# Tuning an antibody against an EthD family reductase

The target, an EthD family reductase from *Halioglobus maricola*: MLGEHIVIKLVYCIAKRDDVDLADFYRIWLEEHGPLVKSLASDLQAVKYVQSHTILPQVNQMFKGARDGLGDPFEGITEVWWESEEDLTQALQTPEGLRAAARLVEDESRIIDFAKSRVFMTEEHTIF

The starting binder, an antibody Fv: VH: QVQLQESGPGLVAPSQSLSITCTVSGFSVEDYFLNWVRQPPGKGLEWLGMIAFFNATFYNSALKSRLSISKDNSKSQVFLKMNSLHTDDTARYYCARANYTYFKYWGQGTTLTVSS VL: DIVLTQSPASLSASVGETVTITCRASGNIESFLAWYQQKQGKSPQLLVYYASRLADGVPSRFSGSGSGTQYSLKINSLQPEDFGSYYCQHSYDYPYTFGGGTKLEIK

Predicted complex (target, then binder):
């Protein structure tokens, strides 16, 4: 029996650069950046990648109005999964994994405002 | 502010061992890959190795048998140790913080002279 | 190991001139190349990364270009503070290596 592995997930809350048109942002992210991530997935040892594009601005404003001081929504979320912490940390220490990670940062810089964005690792806890 | 500063013995005899310390401030040594680079007098730069996540180390293959890189997070320090010194090891030794694969932050370097 | 060959090894130029320094890799490094400036007695300073991206605070008169095995650093309208040594460095594979350097001197 294989040792138990805890699936871990990167969550990237993405803010668009001010100098990028919104339609161009979503097009580049989905149609150019997405395929790049897919092409690099094995070098990163990543097993799943999902983009969530922000929709329903009026509903988002209702959510914000119900919570004092809540900031504006991000333009979207990227999620990336690994089978384990070891797979992620091993990939980020290999030349091919480091090249893949660096290439992704370079491509993101075309459309993402890093100062307004947040990225972090998580562990999922399914409730239902 | 990100700062790195090297310190070492200055002068060492051949066949002895070297220990150089890189003391950092403005960041945690656990969060970044720390690299060692040396420069012999009047010559170019040579990458020696780095310490990565969970103390994993990677070394210049030509020097691997003589090098050891370690760190102490509680002291904000990274260490370079080199055994079996010879006069060709005379150089200025730098530590540098990588942003992934390129070195934005460098120490001032410390000079090692290997001489009788 | 990937070898980086810089040319020229030394170069004399006047303030106001434009110069180009080249770096050739022994294998494809896929734009994983950085350029550093080193003034005498000082530590290296990052100028360019990922072949063409200018590091923060670097004047726009510096530019990097290239792909594959051939890369260049261009310095437009040289200023007195630009004289010194320049090194390329690849980060494609371990070990990382540097070019032999280019010494840029005032004419």
């Amino acid at each position: 029996m294989l040792g138990e592995h805890i699936v871990i997930k990167l969550v990237y809350c993405i803010a668009k650069r001010d100098d990028v048109d919104l339609a161009d942002f979503y097009r580049i992210w989905l149609e150019e950046h997405g395929p790049l991530v897919k092409s690099l997935a094995s070098d990163l040892q990543a097993v799943k990648y999902v983009q969530s594009h922000t929709i329903l601005p009026q509903v988002n404003q209702m959510f914000k109005g119900a919570r004092d001081g809540l900031g504006d929504p991000f333009e979207g979320i990227t999620e990336v999964w690994w089978e384990s912490e070891e797979d992620l940390t091993q990939a980020l220490q290999t030349p091919e994994g480091l090249r893949a990670a660096a290439r992704l940062v370079e491509d993101e810089s075309r459309i993402i405002d890093f100062a307004k964005s947040r990225v972090f690792m998580t562990e999922e806890h399914t409730i239902f | 502010q990100v700062q790195l500063q090297e310190s070492g013995p200055g002068l060492v005899a051949p066949s002895q061992s070297l220990s150089i310390t890189c003391t950092v401030s403005g960041f945690s040594v656990e969060d970044y890959f720390l690299n060692w680079v040396r420069q012999p007098p009047g010559k170019g730069l040579e990458w020696l190795g780095m310490i990565a996540f969970f103390n994993a180390t990677f070394y210049n293959s030509a020097l691997k048998s003589r090098l050891s890189i370690s760190k102490d997070n509680s002291k904000s320090q990274v260490f370079l140790k080199m055994n079996s010194l010879h006069t060709d090891d005379t150089a200025r030794y730098y530590c540098a913080r990588a942003n992934y694969t390129y070195f934005k932050y460098w120490g001032q370097g410390t000079t090692l002279t290997v001489s009788s | 190991d990937i070898v980086l060959t810089q040319s020229p090894a030394s170069l004399s130029a006047s303030v106001g001139e434009t110069v180009t320094i080249t770096c050739r890799a022994s294998g494809n490094i896929e734009s994983f190349l950085a350029w550093y400036q080193q003034k005498q007695g000082k530590s290296p300073q990052l100028l360019v990364y990922y072949a063409s991206r200018l590091a923060d605070g670097v004047p726009s008169r510096f530019s990097g270009s290239g792909s594959g095995t051939q890369y260049s650093l261009k310095i437009n309208s040289l200023q007195p503070e630009d004289f010194g040594s320049y090194y390329c460095q690849h980060s494609y594979d371990y070990p990382y290596t540097f070019g032999g350097g280019t010494k840029l001197e005032i004419k």

The site is a helical surface of the target, where hydrophobic L92, P95, L98, A101, A102 and V105 lie among polar T89 and Q93 and charged R99, R103 and E106. Every structure and binding outcome here is computed, not measured.

Each design is compared with the template, the best binder so far. Antibody residues are numbered sequentially along each chain.

## 1. Heavy-chain Y100H + light-chain Y92H

Would you expect these two histidines to help the binder engage the target? No, they should hinder it severely.

In the template, heavy-chain Y100 (CDR-H3) rests on target A101 and V105, while light-chain Y92 (CDR-L3) lies against target R99 and hydrogen-bonds to it through its backbone. Smaller, more polar histidines may cover these surfaces poorly, but the variant cannot be placed reliably enough to tell.

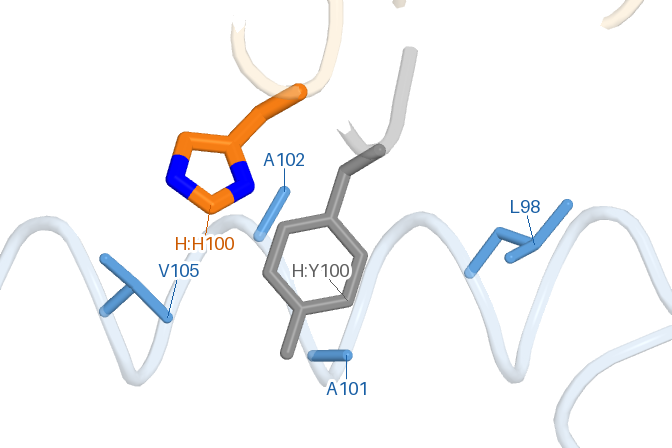
Heavy-chain Y100H near target L98, A101, A102 and V105, with the old side chain gray, the new one orange and target residues blue. The close-ups each come from a single predicted structure, whose polar contacts are dashed; a bond that most other predictions lack is treated as absent in the text.

## 2. Heavy-chain V29P + A52G + Y100L

Does this variant bind more poorly than the template, as a colleague might think? No, predicted binding is comparable, and the template stays.

Heavy-chain position 29 (CDR-H1) makes no lasting contact either way, and A52G (CDR-H2) gives up most of a contact with target Q93. Heavy-chain L100 covers target A101 and A102 instead of A101 and V105, suggesting that this hydrophobic patch does not require a ring.

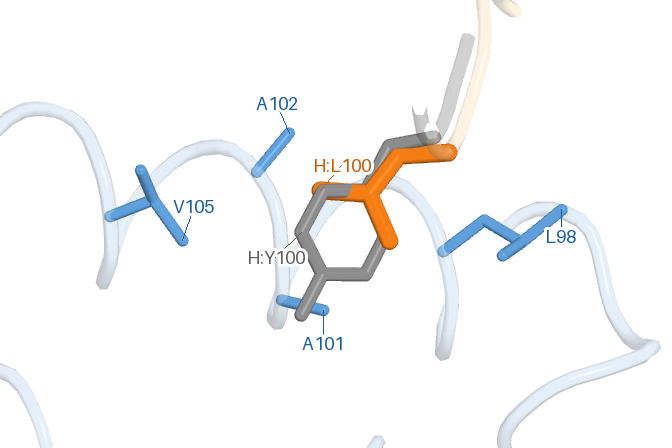
Heavy-chain Y100L beside target L98, A101, A102 and V105.

## 3. Heavy-chain F54V + light-chain Y92L

Is this pair neutral as far as binding goes? No, it is predicted to be detrimental.

The substitutions remove aromatic rings that lie against target T89 (heavy-chain F54, in CDR-H2) and R99 (light-chain Y92). Lost packing is a plausible cause, though the new binding geometry is uncertain.

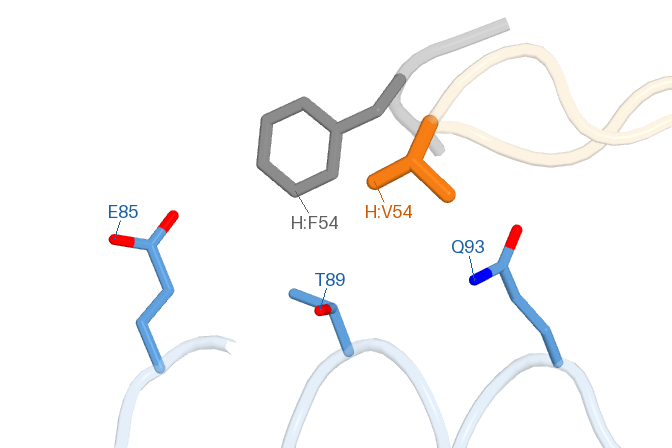
Heavy-chain F54V with target E85, T89 and Q93.

## 4. Heavy-chain F58M + light-chain Y96N

Is the effect of these substitutions on affinity positive, negative or null? The computed effect is strongly negative.

In the template, heavy-chain F58 (CDR-H2) leans on target Q93, and light-chain Y96 (CDR-L3) only grazes target L98. Such modest contacts hardly explain the loss, and the variant yields no trustworthy complex. The rings may help support the binder's own loops.

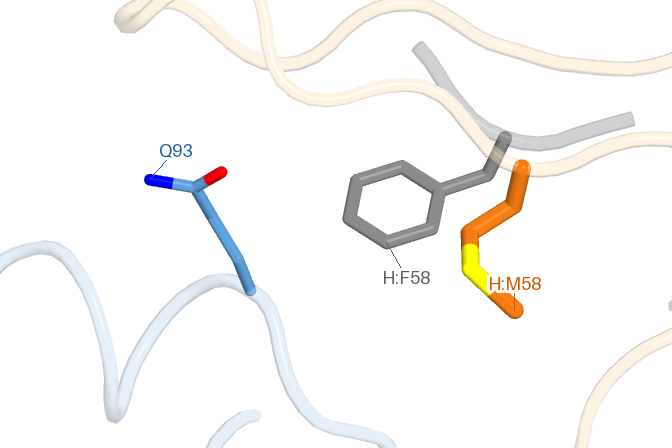
Heavy-chain F58M next to target Q93.

## 5. Heavy-chain T101L + light-chain Y94T

Does this variant weaken or strengthen the association? It strengthens it in the prediction and becomes the template.

Heavy-chain T101 (CDR-H3) touches target L98, whereas leucine reaches R99 and A102, where its larger hydrocarbon surface may fit better. Light-chain Y94T (CDR-L3) loses a hydrogen bond to the backbone of target Q93 and most contact with P95. Meanwhile, heavy-chain F53 gains target L98, and heavy-chain F54 gains target L92 and Q93. Either substitution could drive the improvement.

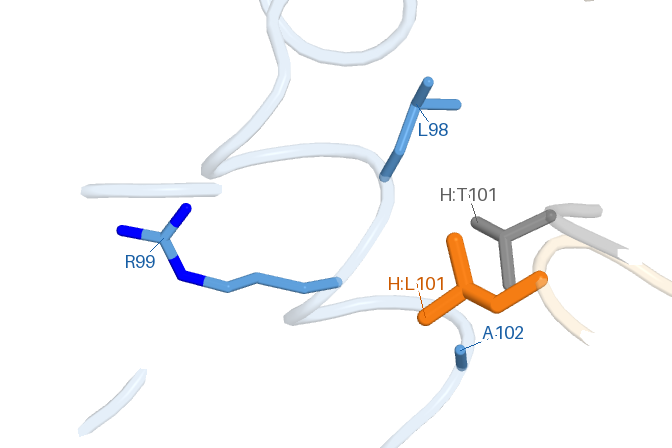
Heavy-chain T101L among target L98, R99 and A102.

## 6. Heavy-chain F58W + light-chain Y92L

Would you expect this pair to help engagement? No, it should hinder it greatly.

Heavy-chain F58 now sits against target L98, where tryptophan may fit awkwardly, and light-chain Y92L again removes the ring beside target R99. No dependable structure emerges, just as with both earlier designs that replace light-chain Y92.

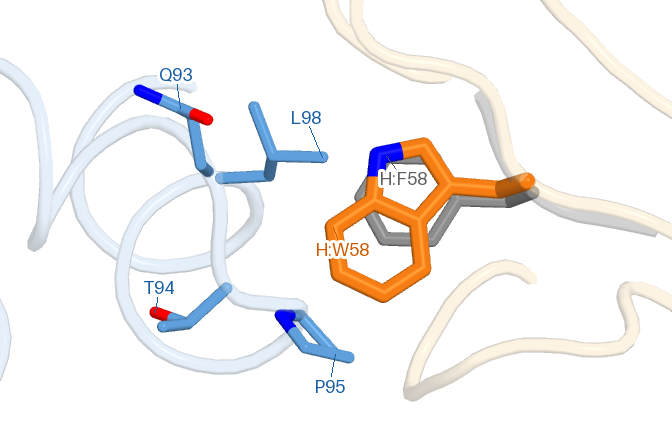
Heavy-chain F58W, laid onto the template's pose, with target Q93, T94, P95 and L98.

## 7. Heavy-chain F53L + L101Y

A colleague thinks this variant binds more poorly than the template. Is that true? Yes, the prediction agrees.

Heavy-chain F53 (CDR-H2) nestles against target L92 and L98, but leucine merely brushes L92 and Q93. Heavy-chain Y101 keeps target A102 and trades R99 for packing and a hydrogen bond with E106.

Light-chain E30 gains a salt bridge to target R103, but light-chain Y50 loses its hold on that arginine. The new polar contacts apparently do not repay the losses.

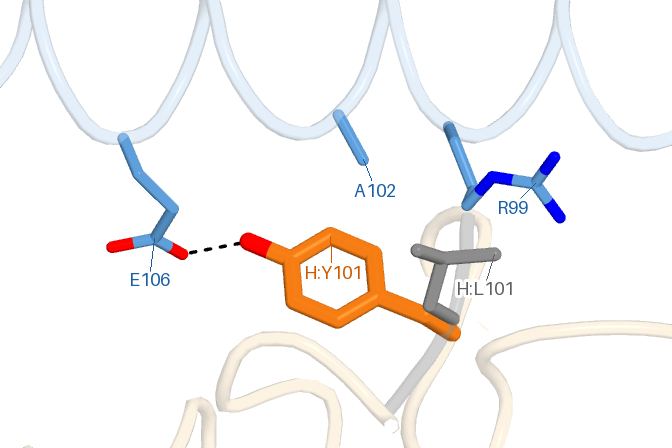
Heavy-chain L101Y with target R99, A102 and E106.

## 8. Heavy-chain F103M + light-chain E30D

Is this a neutral change for binding? No, it is predicted to be beneficial, and both substitutions join the template.

Neither heavy-chain position 103 (CDR-H3) nor light-chain position 30 (CDR-L1) consistently touches the target, before or after. The contacts do not explain the gain, though an indirect effect on loop shape is possible.

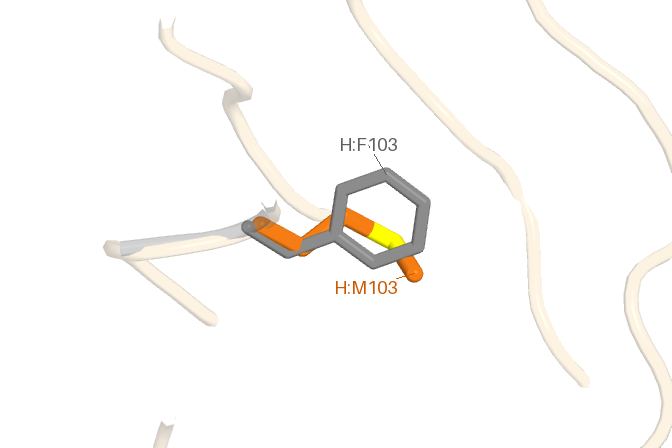
Heavy-chain F103M, with no target residue close enough to draw.

## 9. Heavy-chain F54R + F58L + light-chain F32L

Is the effect of this trio on affinity positive, negative or null? Negative, as modelled.

Heavy-chain F54R exchanges packing on target T89, L92 and Q93 for a salt bridge with E85. Heavy-chain F58L gives up firm contact with target P95 and L98, and light-chain F32L (CDR-L1) keeps target R99 but loses R103. The charge pair seems a poor trade for broad aromatic coverage.

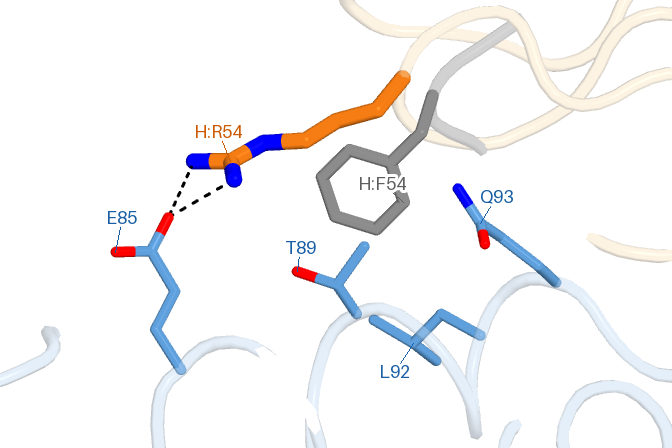
Heavy-chain F54R with target E85, T89, L92 and Q93.

## 10. Heavy-chain L101Y + light-chain R53K

Does this pair weaken or strengthen the association? It is expected to weaken it.

Heavy-chain Y101 again leaves target R99 and hydrogen-bonds to E106. Light-chain R53K (CDR-L2) keeps the salt bridge to target E106, loses the packing there and adds a hydrogen bond to S109. Together with design 7, this suggests that leucine suits heavy-chain position 101 better than tyrosine, although neither design isolates it.

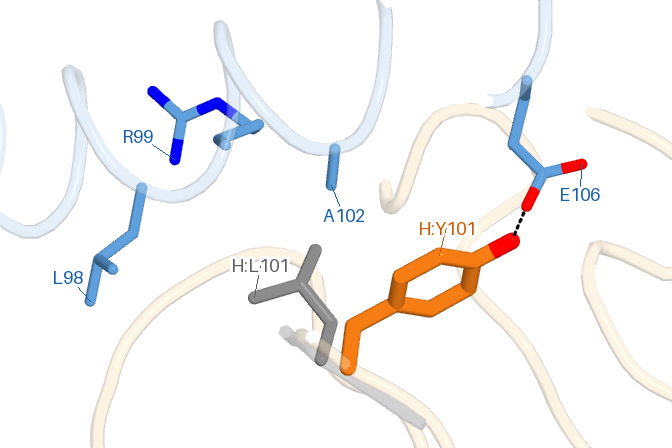
Heavy-chain L101Y beside target L98, R99, A102 and E106.

## 11. Heavy-chain Y100L + light-chain F32W + Y50L

Would you expect these substitutions to help the binder engage? No, they should hinder it.

Heavy-chain L100 keeps target A102 and V105 but loses A101, while light-chain W32 adds target A102. Light-chain Y50L (CDR-L2) retains target E106 but forfeits both packing and a hydrogen bond with R103. Since design 2 tolerates heavy-chain Y100L, the light-chain substitutions are the likelier cause.

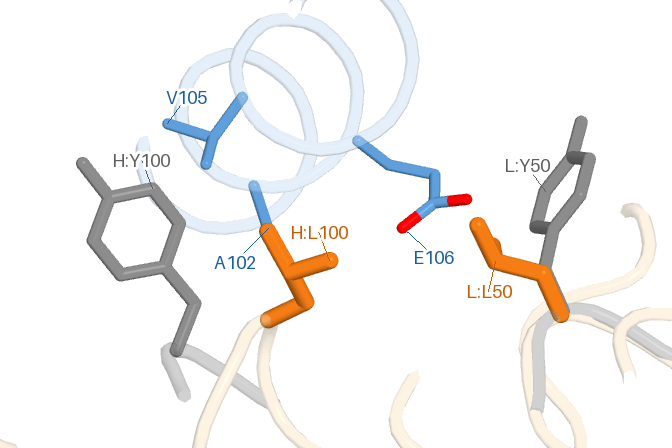
Heavy-chain Y100L + light-chain Y50L with target A102, V105 and E106, the old binder laid onto the new pose.

## 12. Heavy-chain F53W + light-chain F32Y + Y50F

Suppose a colleague says this variant binds more poorly. Would you agree? No, computed binding is comparable, so the template is kept.

Heavy-chain W53 adds target A101 to L92 and L98, and light-chain Y32 gains a hydrogen bond to the backbone of target R99. Light-chain F50, lacking a hydroxyl, loses its hydrogen bond to target R103 but lies against A102, R103 and E106. Keeping all three positions aromatic may preserve enough packing to break even.

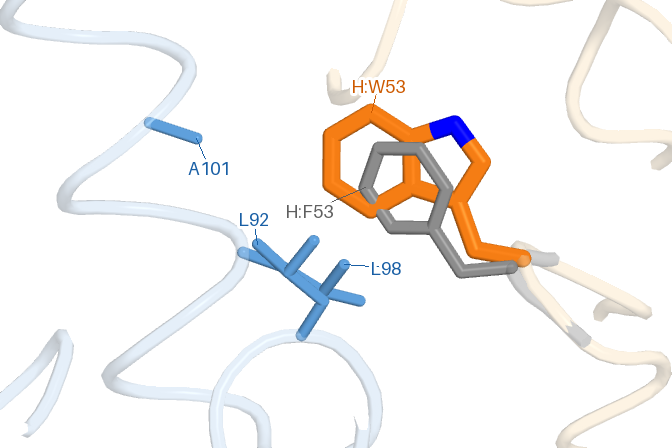
Heavy-chain F53W with target L92, L98 and A101.

## 13. Heavy-chain F33Y + A56S

Is adding these two hydroxyls neutral for binding? No, it is modelled as detrimental.

Heavy-chain Y33 (CDR-H1) stays on target L98 and hydrogen-bonds to the backbone of L92. Heavy-chain S56 (CDR-H2) stays on target Q93 and hydrogen-bonds to it. However, heavy-chain F53 and F58 both lose target L98, even as heavy-chain Y100 gains it. Accommodating the polar groups may disturb the hydrophobic cluster.

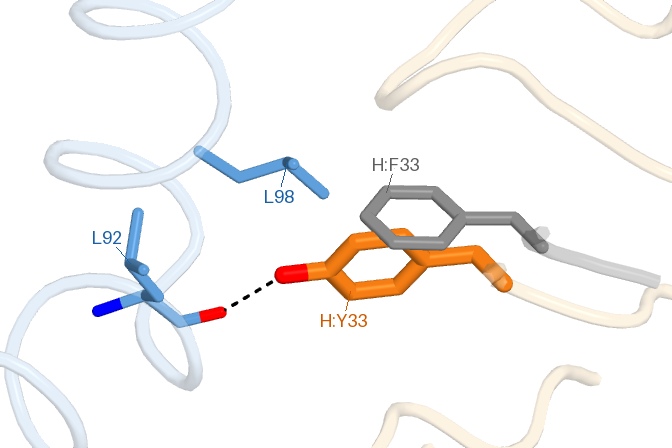
Heavy-chain F33Y near target L92 and L98.

## 14. Heavy-chain F53Y + Y100L + Y102K

Is this combination's effect on affinity positive, negative or null? The predicted effect is positive, making it the new template.

Heavy-chain Y53 keeps target L98 but loses L92. Heavy-chain L100 holds target A101 and A102 and swaps V105 for L98, while heavy-chain L101 moves from target R99 to V105 and E106. Heavy-chain position 102 (CDR-H3) has no persistent contact in either form. The adjacent leucines may share the hydrophobic patch more effectively, but no single substitution can take the credit.

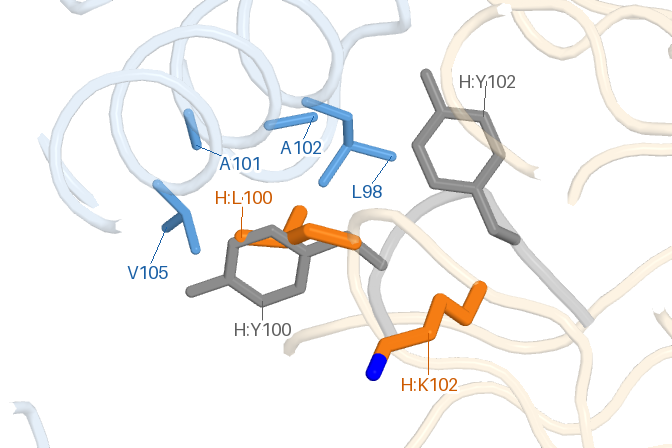
Heavy-chain Y100L + Y102K with target L98, A101, A102 and V105.

## What this target wants

Design 14 is the best overall, predicted to bind far better than the start: VH: QVQLQESGPGLVAPSQSLSITCTVSGFSVEDYFLNWVRQPPGKGLEWLGMIAYFNATFYNSALKSRLSISKDNSKSQVFLKMNSLHTDDTARYYCARANLLKMKYWGQGTTLTVSS VL: DIVLTQSPASLSASVGETVTITCRASGNIDSFLAWYQQKQGKSPQLLVYYASRLADGVPSRFSGSGSGTQYSLKINSLQPEDFGSYYCQHSYDTPYTFGGGTKLEIK

It carries heavy-chain F53Y + Y100L + T101L + Y102K + F103M and light-chain E30D + Y94T, and its interface is modelled with confidence.

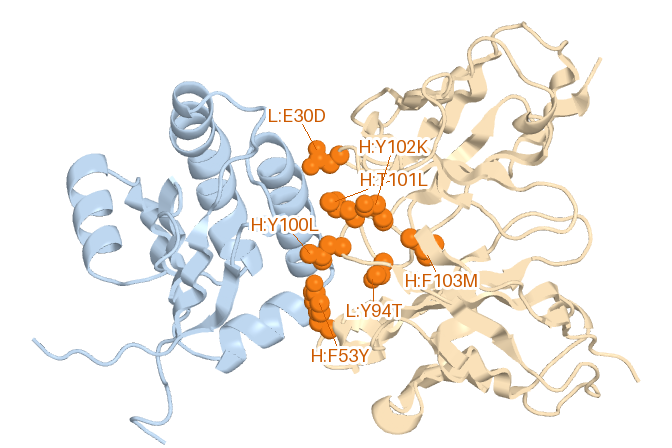
The final complex, target pale blue and binder pale orange, with side chains that differ from the start as orange spheres.

The predictions favor aromatic rings at heavy-chain positions 33, 53 and 58 around target L98, with heavy-chain F54 across target T89, L92 and Q93. Leucines at heavy-chain positions 100 and 101 suit the patch around target A101, A102 and V105. Along the charged edge, the predictions favor light-chain Y92 on target R99, phenylalanine or tyrosine at light-chain positions 32 and 50 against target R103, and light-chain R53 paired with target E106.

Because the substitutions come in groups, the warnings are inferences. The predictions argue against replacing light-chain Y92 or heavy-chain F54 and F58, against tyrosine at heavy-chain position 101, and against giving up broad packing for an extra hydrogen bond or salt bridge.